# Mutating a helical minibinder against an ArnR1-like winged helix-turn-helix protein

Target, an ArnR1-like winged helix-turn-helix domain-containing protein from Nitrososphaeria: MDKISTSEDDNGALHNVESFVLDKLLSYNALDDGSSISIGKLMDSVDPDMYPLFDQAIEDLVSQSLIHSSDGENFQISHKGINELENRRKEAIAL

Starting design, an 85-residue minibinder: SIRRIIIILIIYLRILSILNTILRILETIIRYLKRRIEEEGEDEEDGEAGRRLRRVREMEREVALEKFNVSRYLRKARYALEALQ

Co-folded model of the target and the binder:
């Protein structure tokens, strides 16, 4: 099986933090009319080693319209975000 | 007035940006010190070297957390400024 996936520590770590954020937002049902969750709450279950990448991960996810916020602190996952999470899970399995 | 609030937010954003830069510099210095101590501590496991390494690792975590919190304040201020425009 020929995989094109290349693992870089920085890119892989960012992807891991992004997937964690998407997964947590989905598990809390923070979609549409559901509750949003704060970055503070997300951090409660995050390995401190991931803290330096959280700001970058949030900005990257917002720029791709995968998550939304009206105040910059409380976030919701979009439908695109759910689809992206599913795609990332499929790629991880295929490896 | 709304103009005064916007001006205050812009000043606040500048102060936070300066603080963020200071924290990045501090983070770089701490990482350098950590590496130097880790190289020494490989042969010295007790006493002063081990205590220094634990202290530097704690400082590294604290600076990373403070930098992250400053980023949260920056994002909130940016969103507030956009909402007023």
């Amino acid at each position: 099986m020929d995989k094109i996936s290349t693992s870089e520590d920085d890119n892989g770590a960012l992807h891991n933090v992004e997937s964690f954020v998407l997964d947590k937002l989905l598990s809390y049902n923070a979609l549409d009319d559901g509750s949003s969750i704060s970055i503070g709450k997300l951090m409660d279950s995050v390995d401190p080693d991931m803290y330096p990448l959280f700001d970058q991960a949030i900005e990257d996810l917002v720029s791709q319209s995968l998550i939304h916020s009206s105040d910059g602190e409380n976030f919701q996952i979009s439908h695109k975000g759910i689809n992206e999470l599913e795609n990332r899970r499929k790629e991880a399995i295929a490896l | 007035s709304i103009r005064r609030i916007i001006i205050i937010l812009i000043i606040y954003l500048r102060i936070l940006s300066i603080l963020n830069t200071i924290l990045r510099i501090l983070e770089t210095i701490i990482r350098y010190l950590k590496r130097r101590i880790e190289e020494e501590g490989e042969d010295e496991e007790d006493g002063e070297a081990g205590r220094r390494l634990r202290r530097v690792r704690e400082m590294e975590r604290e600076v990373a957390l403070e930098k992250f919190n400053v980023s949260r304040y920056l994002r909130k201020a940016r969103y507030a400024l956009e909402a007023l425009q």

All structures and binding outcomes here come from computation, and none has been measured in an experiment.

The site on the target has a largely hydrophobic part, formed by Ile39, Met43, Tyr51, Pro52 and Phe54. Beside it lie the acidic helix residues Asp55 and Glu59 and a loop running from Ser69 to Glu73.

The starting binder presents its second helix to this surface. Its Leu65 and Phe68 meet the hydrophobic part, its Arg72, Arg75 and Arg78 pair with target carboxylates, and its Lys76 and Tyr79 rest on the loop. Each variant is made from the best design so far, the incumbent, and is compared with it. Mutations always refer to the binder.

## F68M/Y79E

Both mutations remove an aromatic ring from the second helix. Phe68 lies against the target's Ile39 and Met43, while Tyr79 covers its loop residues Ser69, Asp71 and Gly72.

Predicted binding strength for F68M/Y79E seems far lower than for the incumbent. The variant has no reliable placement on the target, so no new contacts can be assigned. Losing either ring could be responsible, and this pair alone cannot tell us which. The starting design stays.

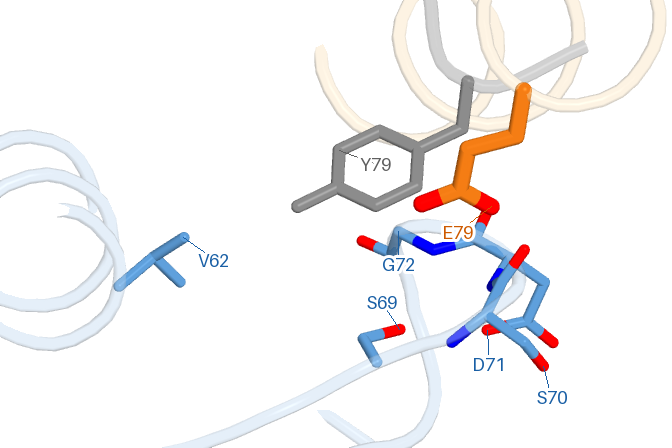
Y79E, overlaid on the earlier pose near target Val62, Ser69, Ser70, Asp71 and Gly72, with the old side chain gray, the new one orange and target residues blue. Each close-up shows one of several predicted models, with close polar atoms joined by dashes; the discussion ignores those that don't recur across predictions.

## I10K/E60Q

I10K puts a charge in place of a hydrophobic residue in the first helix, and E60Q removes a charge from the second. Neither Ile10 nor Glu60 has a lasting contact with the target.

For I10K/E60Q, we'd expect binding to be on par with the incumbent's. Lys10 and Gln60 also stay clear of the target, which probably explains the indifference. The pair is not kept.

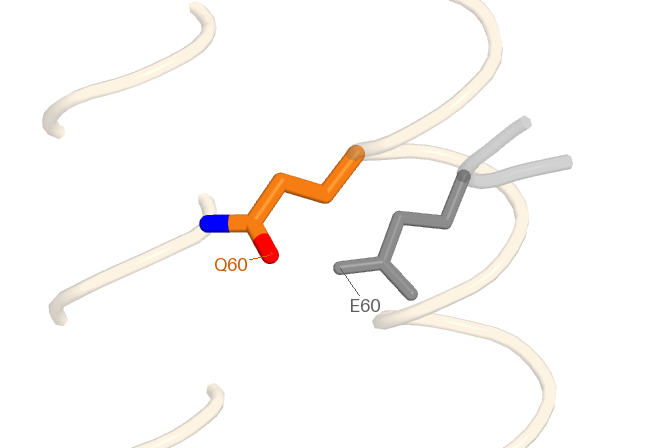
The E60Q mutation, with no target residue near enough to draw.

## I11R/E66Y

Ile11 in the first helix becomes arginine, and Glu66 in the second becomes tyrosine. Neither original residue engages the target consistently.

Modelled binding is essentially unchanged for I11R/E66Y. Neither new side chain finds a partner, although Tyr66 is next in sequence to the contacting Leu65. Successive residues point about 100 degrees apart around a helix, so neighbors can face quite different surroundings. The incumbent remains.

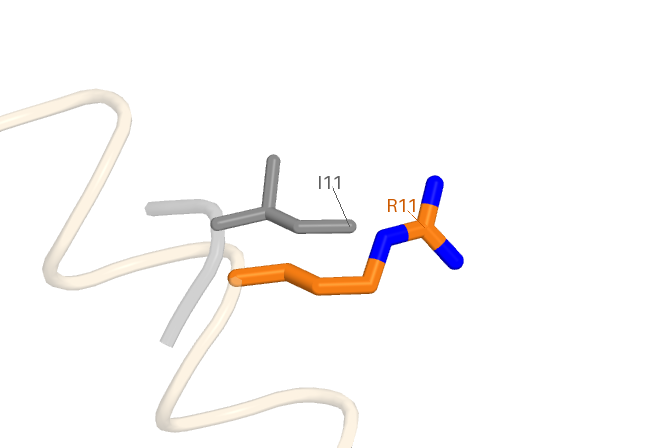
The I11R mutation, with no target residue within drawing range.

## Y79K

Here the binder's Tyr79, which rests on the target's Ser69, Asp71 and Gly72, is changed on its own to lysine.

The predicted outlook for Y79K binding is strongly negative. No dependable pose emerges, and the mutation is dropped. A positive charge might seem suited to the target's Asp71, yet both lysine and glutamate at this position have now appeared in much weaker predictions. The likely common factor is the missing ring, whose flat face can lie on a loop where glycine leaves the backbone exposed.

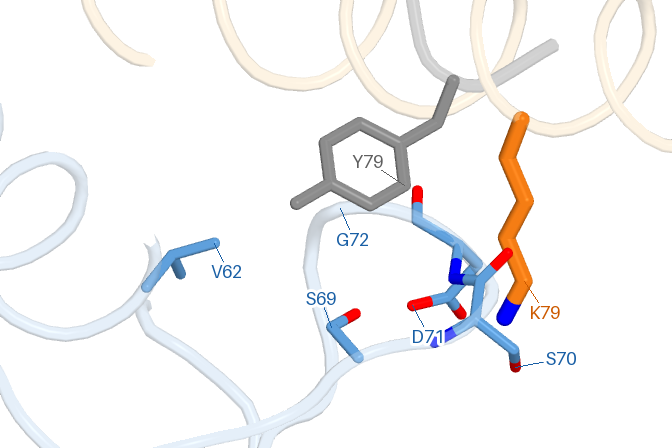
Y79K, overlaid on the earlier pose beside target Val62, Ser69, Ser70, Asp71 and Gly72.

## A64E

Ala64 sits one turn before Phe68 in the binder's second helix and makes no persistent target contact. The mutation gives it a longer, negatively charged side chain.

Predicted binding strength for A64E seems lower than for the incumbent, and the pose becomes uncertain. The position is near the target's Pro52, where a carboxylate may be crowded or poorly solvated, and the wider site is already acidic. Alanine is retained.

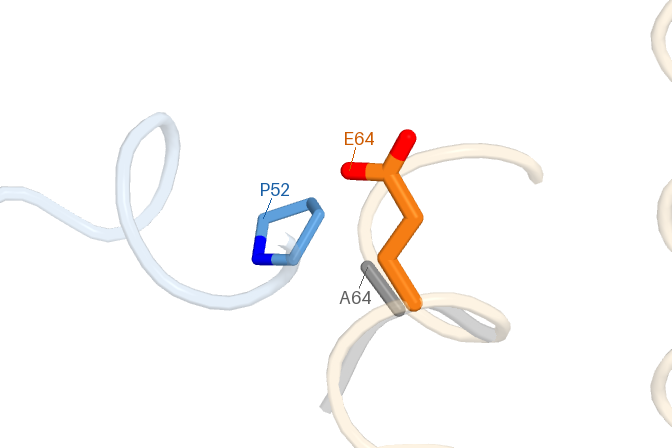
The A64E mutation next to target Pro52.

## T21S

This mutation trims a methyl group from Thr21, a first-helix residue with no regular target contact.

We'd expect T21S to bind about as well as the incumbent. Ser21 makes no contact either, so the methyl group apparently contributes little to recognition. Thr21 stays.

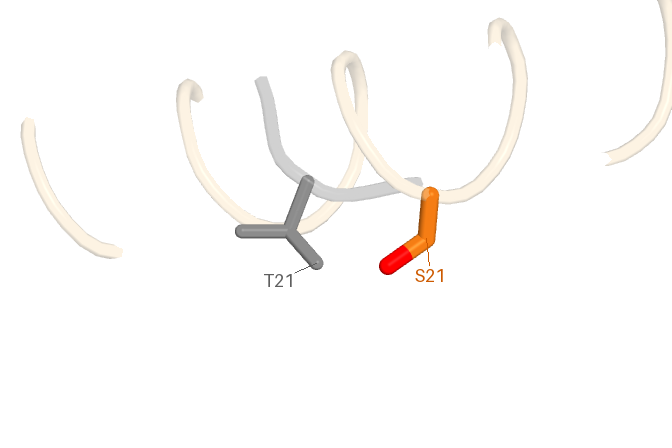
T21S, with the old binder overlaid on the new pose and no target residue close enough to draw.

## R72H

The binder's Arg72 lies against the target's Ile39 and forms a salt bridge with its Glu73. The replacement is histidine.

R72H shows sharply reduced binding in the prediction, with no well-defined position on the target. Arginine offers both a long aliphatic stem for packing and a charged tip for ion pairing. Histidine is shorter and mostly uncharged at neutral pH, so it probably fills neither role. The incumbent stands.

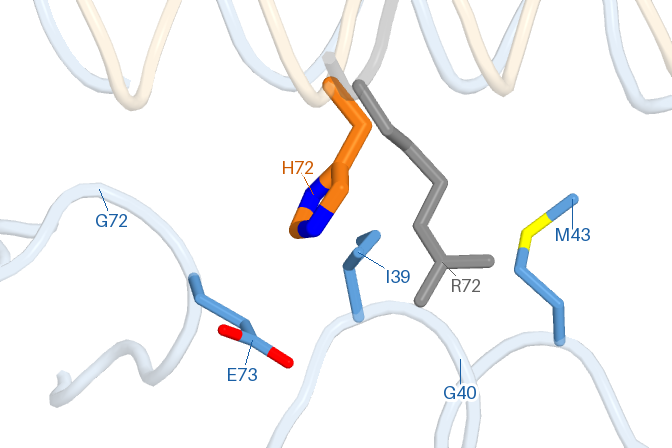
R72H among target Ile39, Gly40, Met43, Gly72 and Glu73.

## E62A

Glu62, in the second helix, has no stable contact with the target. Alanine removes its charge and most of its side chain.

The computed outlook for E62A binding is neutral. Ala62 is likewise out of contact, which suggests that shedding a negative charge away from the interface does little, even against an acidic site. The mutation is not adopted.

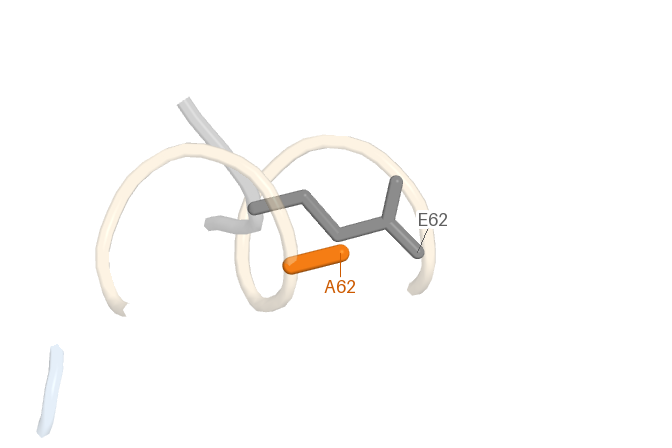
The E62A mutation, with no target residue close enough to appear.

## K76Y

The binder's Lys76 leans on Glu73 in the target's loop. Tyrosine substitutes a bulky, neutral ring for its flexible, charged chain.

Predicted binding strength for K76Y seems much lower than for the incumbent, and the variant does not settle into a trustworthy pose. Although Lys76 forms no assigned salt bridge, its charge may complement the target's Asp71 and Glu73, and a ring may fit poorly there. Lysine is retained.

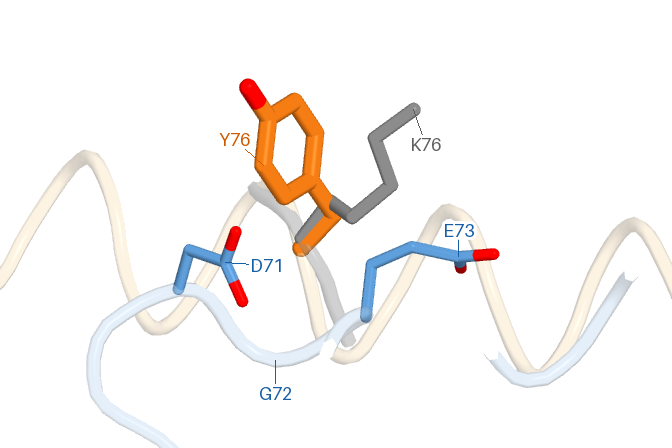
K76Y, overlaid on the earlier pose beside target Asp71, Gly72 and Glu73.

## F68M

The binder's Phe68, in contact with the target's Ile39 and Met43, now becomes methionine with no accompanying mutation.

For F68M, we'd expect binding to be much stronger than the incumbent's. Met68 keeps the contact with the target's Met43, gives up Ile39 and reaches Tyr51 and Phe54. Nearby, the binder's Ala64 now packs against the target's Tyr51 and Pro52, and its Lys67 donates a hydrogen bond to the Pro52 backbone.

A flexible, unbranched side chain probably fits this hydrophobic patch better than a rigid ring, letting the neighboring turn of helix settle in. The result also points to Y79E as the damaging half of F68M/Y79E. F68M becomes the incumbent.

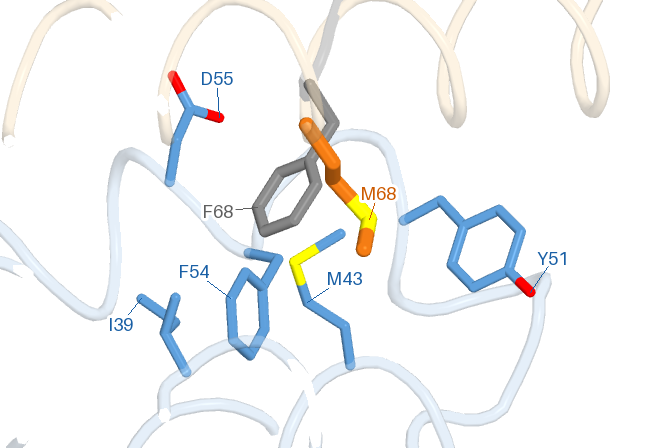
F68M among target Ile39, Met43, Tyr51, Phe54 and Asp55.

## E27K

Glu27, in the binder's first helix, only grazes the target's Pro52. Lysine reverses its charge.

E27K shows greatly reduced binding in the model, and no convincing pose is found. So faint a contact does not explain so large a loss. One possibility is that Glu27 helps balance the charge of this arginine-rich binder and so supports its structure. The incumbent keeps Glu27.

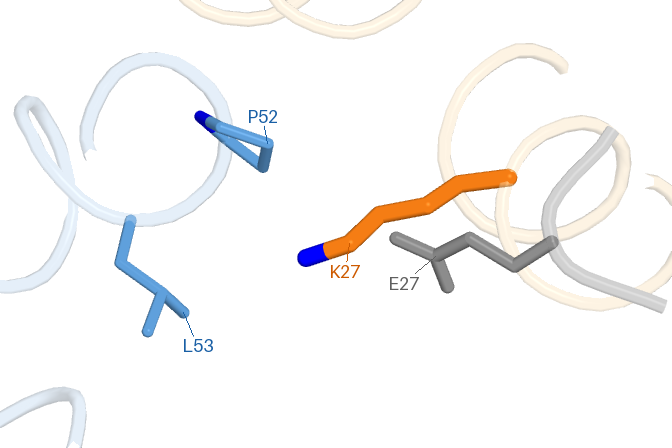
E27K, overlaid on the earlier pose near target Pro52 and Leu53.

## N69L

Asn69 follows Met68 in the binder and just brushes the target's Met43. Leucine is similar in size but nonpolar.

The predicted outlook for N69L binding is neutral. Leu69 does pack against the target's Met43, but the contact may be too peripheral to bury much surface. An added contact need not improve a design, and this one is not carried forward.

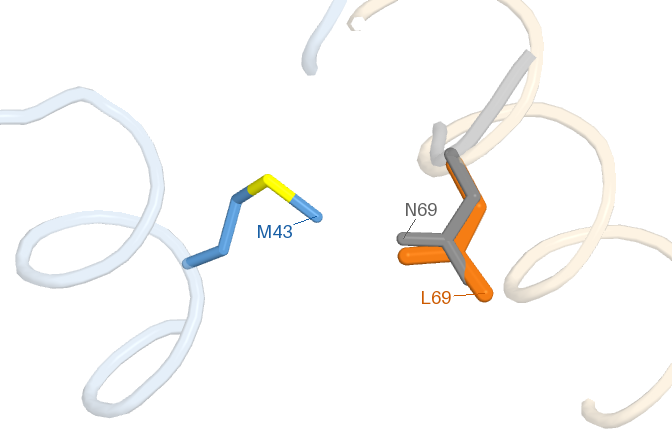
The N69L mutation beside target Met43.

## R75Q

In the incumbent, the binder's Arg75 packs against the target's Ile58, Gly72 and Phe75 and forms a salt bridge with its Glu59. Glutamine is polar, but shorter and neutral.

Predicted binding strength for R75Q seems far below the incumbent's, with no secure placement on the target. As at binder position 72, the arginine probably matters for both its reach and its charge. Arg75 stays.

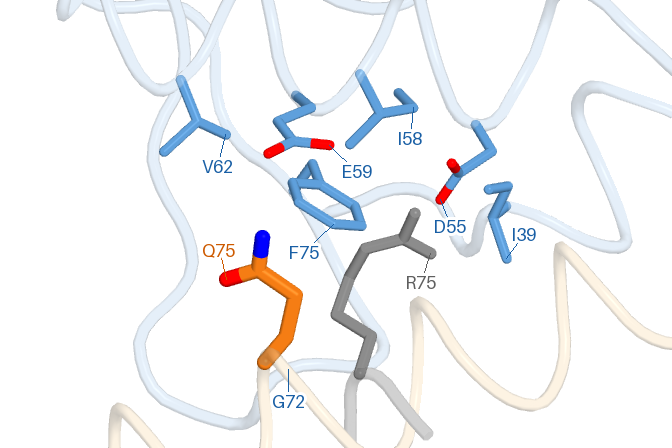
R75Q surrounded by target Ile39, Asp55, Ile58, Glu59, Val62, Gly72 and Phe75.

## A64W/R78Y

These mutations introduce aromatic rings at opposite ends of the binding face. Ala64 now sits against the target's Tyr51 and Pro52, and Arg78 forms a salt bridge with its Glu59.

For A64W/R78Y, we'd expect binding to be much weaker than the incumbent's. The modelled pose is unreliable. Tryptophan may be too large for the space alanine occupies, and tyrosine cannot supply the ion pair, but the two effects are not separated. Both mutations are discarded.

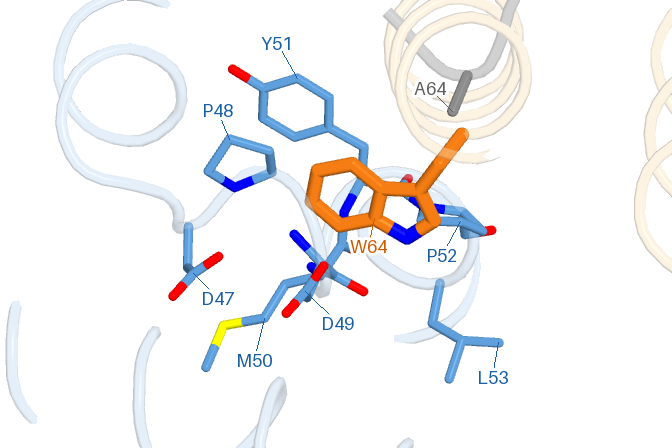
A64W, overlaid on the earlier pose near target Asp47, Pro48, Asp49, Met50, Tyr51, Pro52 and Leu53.

## A64I/K67L

Ala64, against the target's Tyr51 and Pro52, becomes isoleucine. Lys67, which hydrogen-bonds to the target's Pro52 backbone and pairs with its Asp55, becomes leucine.

A64I/K67L shows much poorer predicted binding. Ile64 touches the target's Pro52 but no longer Tyr51, Leu67 holds no contact, and the binder's Arg61 loses its packing against the target's Pro48. The branched isoleucine may push the helix outward, while leucine has no side-chain hydrogen bond donor. Either could account for the loss, and the incumbent is unchanged.

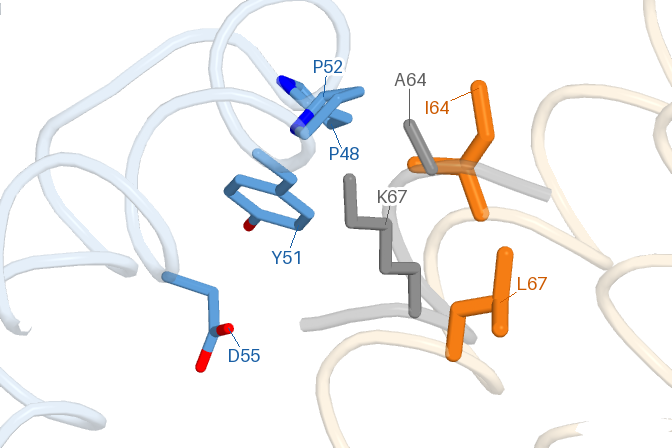
A64I and K67L near target Pro48, Tyr51, Pro52 and Asp55.

## E60Q/K67R

Glu60, which has no steady partner on the target, becomes glutamine. Lys67, bonded to the target's Pro52 backbone and Asp55, becomes arginine.

The predicted outlook for E60Q/K67R binding is positive, a clear gain over the incumbent. Gln60 remains out of contact. Arg67 preserves the hydrogen bond to the target's Pro52 but not the salt bridge to Asp55, and the binder's Arg75 loses its contact with the target's Ile58.

These contacts do not explain the gain. E60Q was part of an earlier neutral pair, which hints at K67R as the cause, but neither mutation is tested alone. Both are kept.

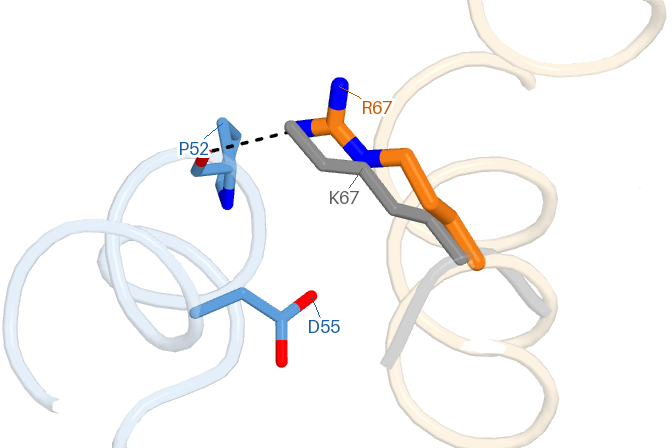
The K67R mutation beside target Pro52 and Asp55.

## The resulting design

The best design overall combines E60Q, K67R and F68M. It has a confidently modelled interface and is predicted to bind far better than the starting design.

Final sequence: SIRRIIIILIIYLRILSILNTILRILETIIRYLKRRIEEEGEDEEDGEAGRRLRRVREMQREVALERMNVSRYLRKARYALEALQ

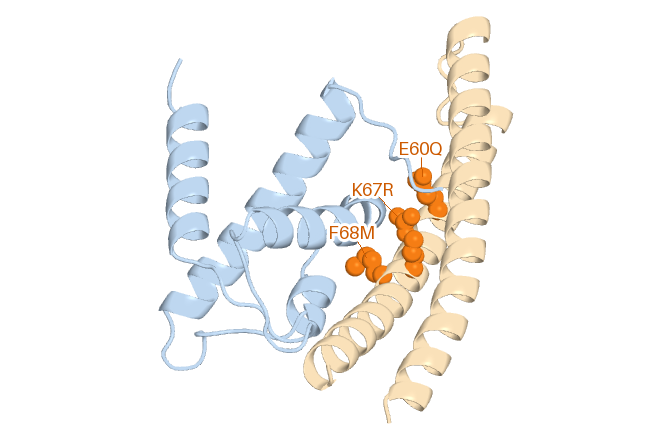
The whole final complex, with the target pale blue, the binder pale orange and side chains that differ from the start as orange spheres.

## What the target wants from a binder

The predictions favor a helix that meets the target's hydrophobic patch with a close, flexible fit. Methionine at binder position 68 suits the target's Met43, Tyr51 and Phe54 better than phenylalanine does. Beside it, the binder's Leu65 rests on Tyr51, Arg61 on Pro48, and Ala64 on Tyr51 and Pro52. Position 64 seems best kept small, although only glutamate is tested there alone. Position 67 appears to want a long hydrogen bond donor for the target's Pro52 backbone.

Along the acidic part of the site, the predictions favor long, basic side chains. The binder's Arg72 pairs with the target's Glu73, Arg75 with Asp55 and Glu59, and Arg78 with Glu59. Its Ser71 adds a hydrogen bond to Asp55, while Lys76 and the ring of Tyr79 cover the target's loop.

They disfavor shorter, neutral residues at binder positions 72 and 75, a ring at 76, a charged replacement for Tyr79 and charge reversal at Glu27. Mutations at positions that face away from the target mostly leave predicted binding as it is.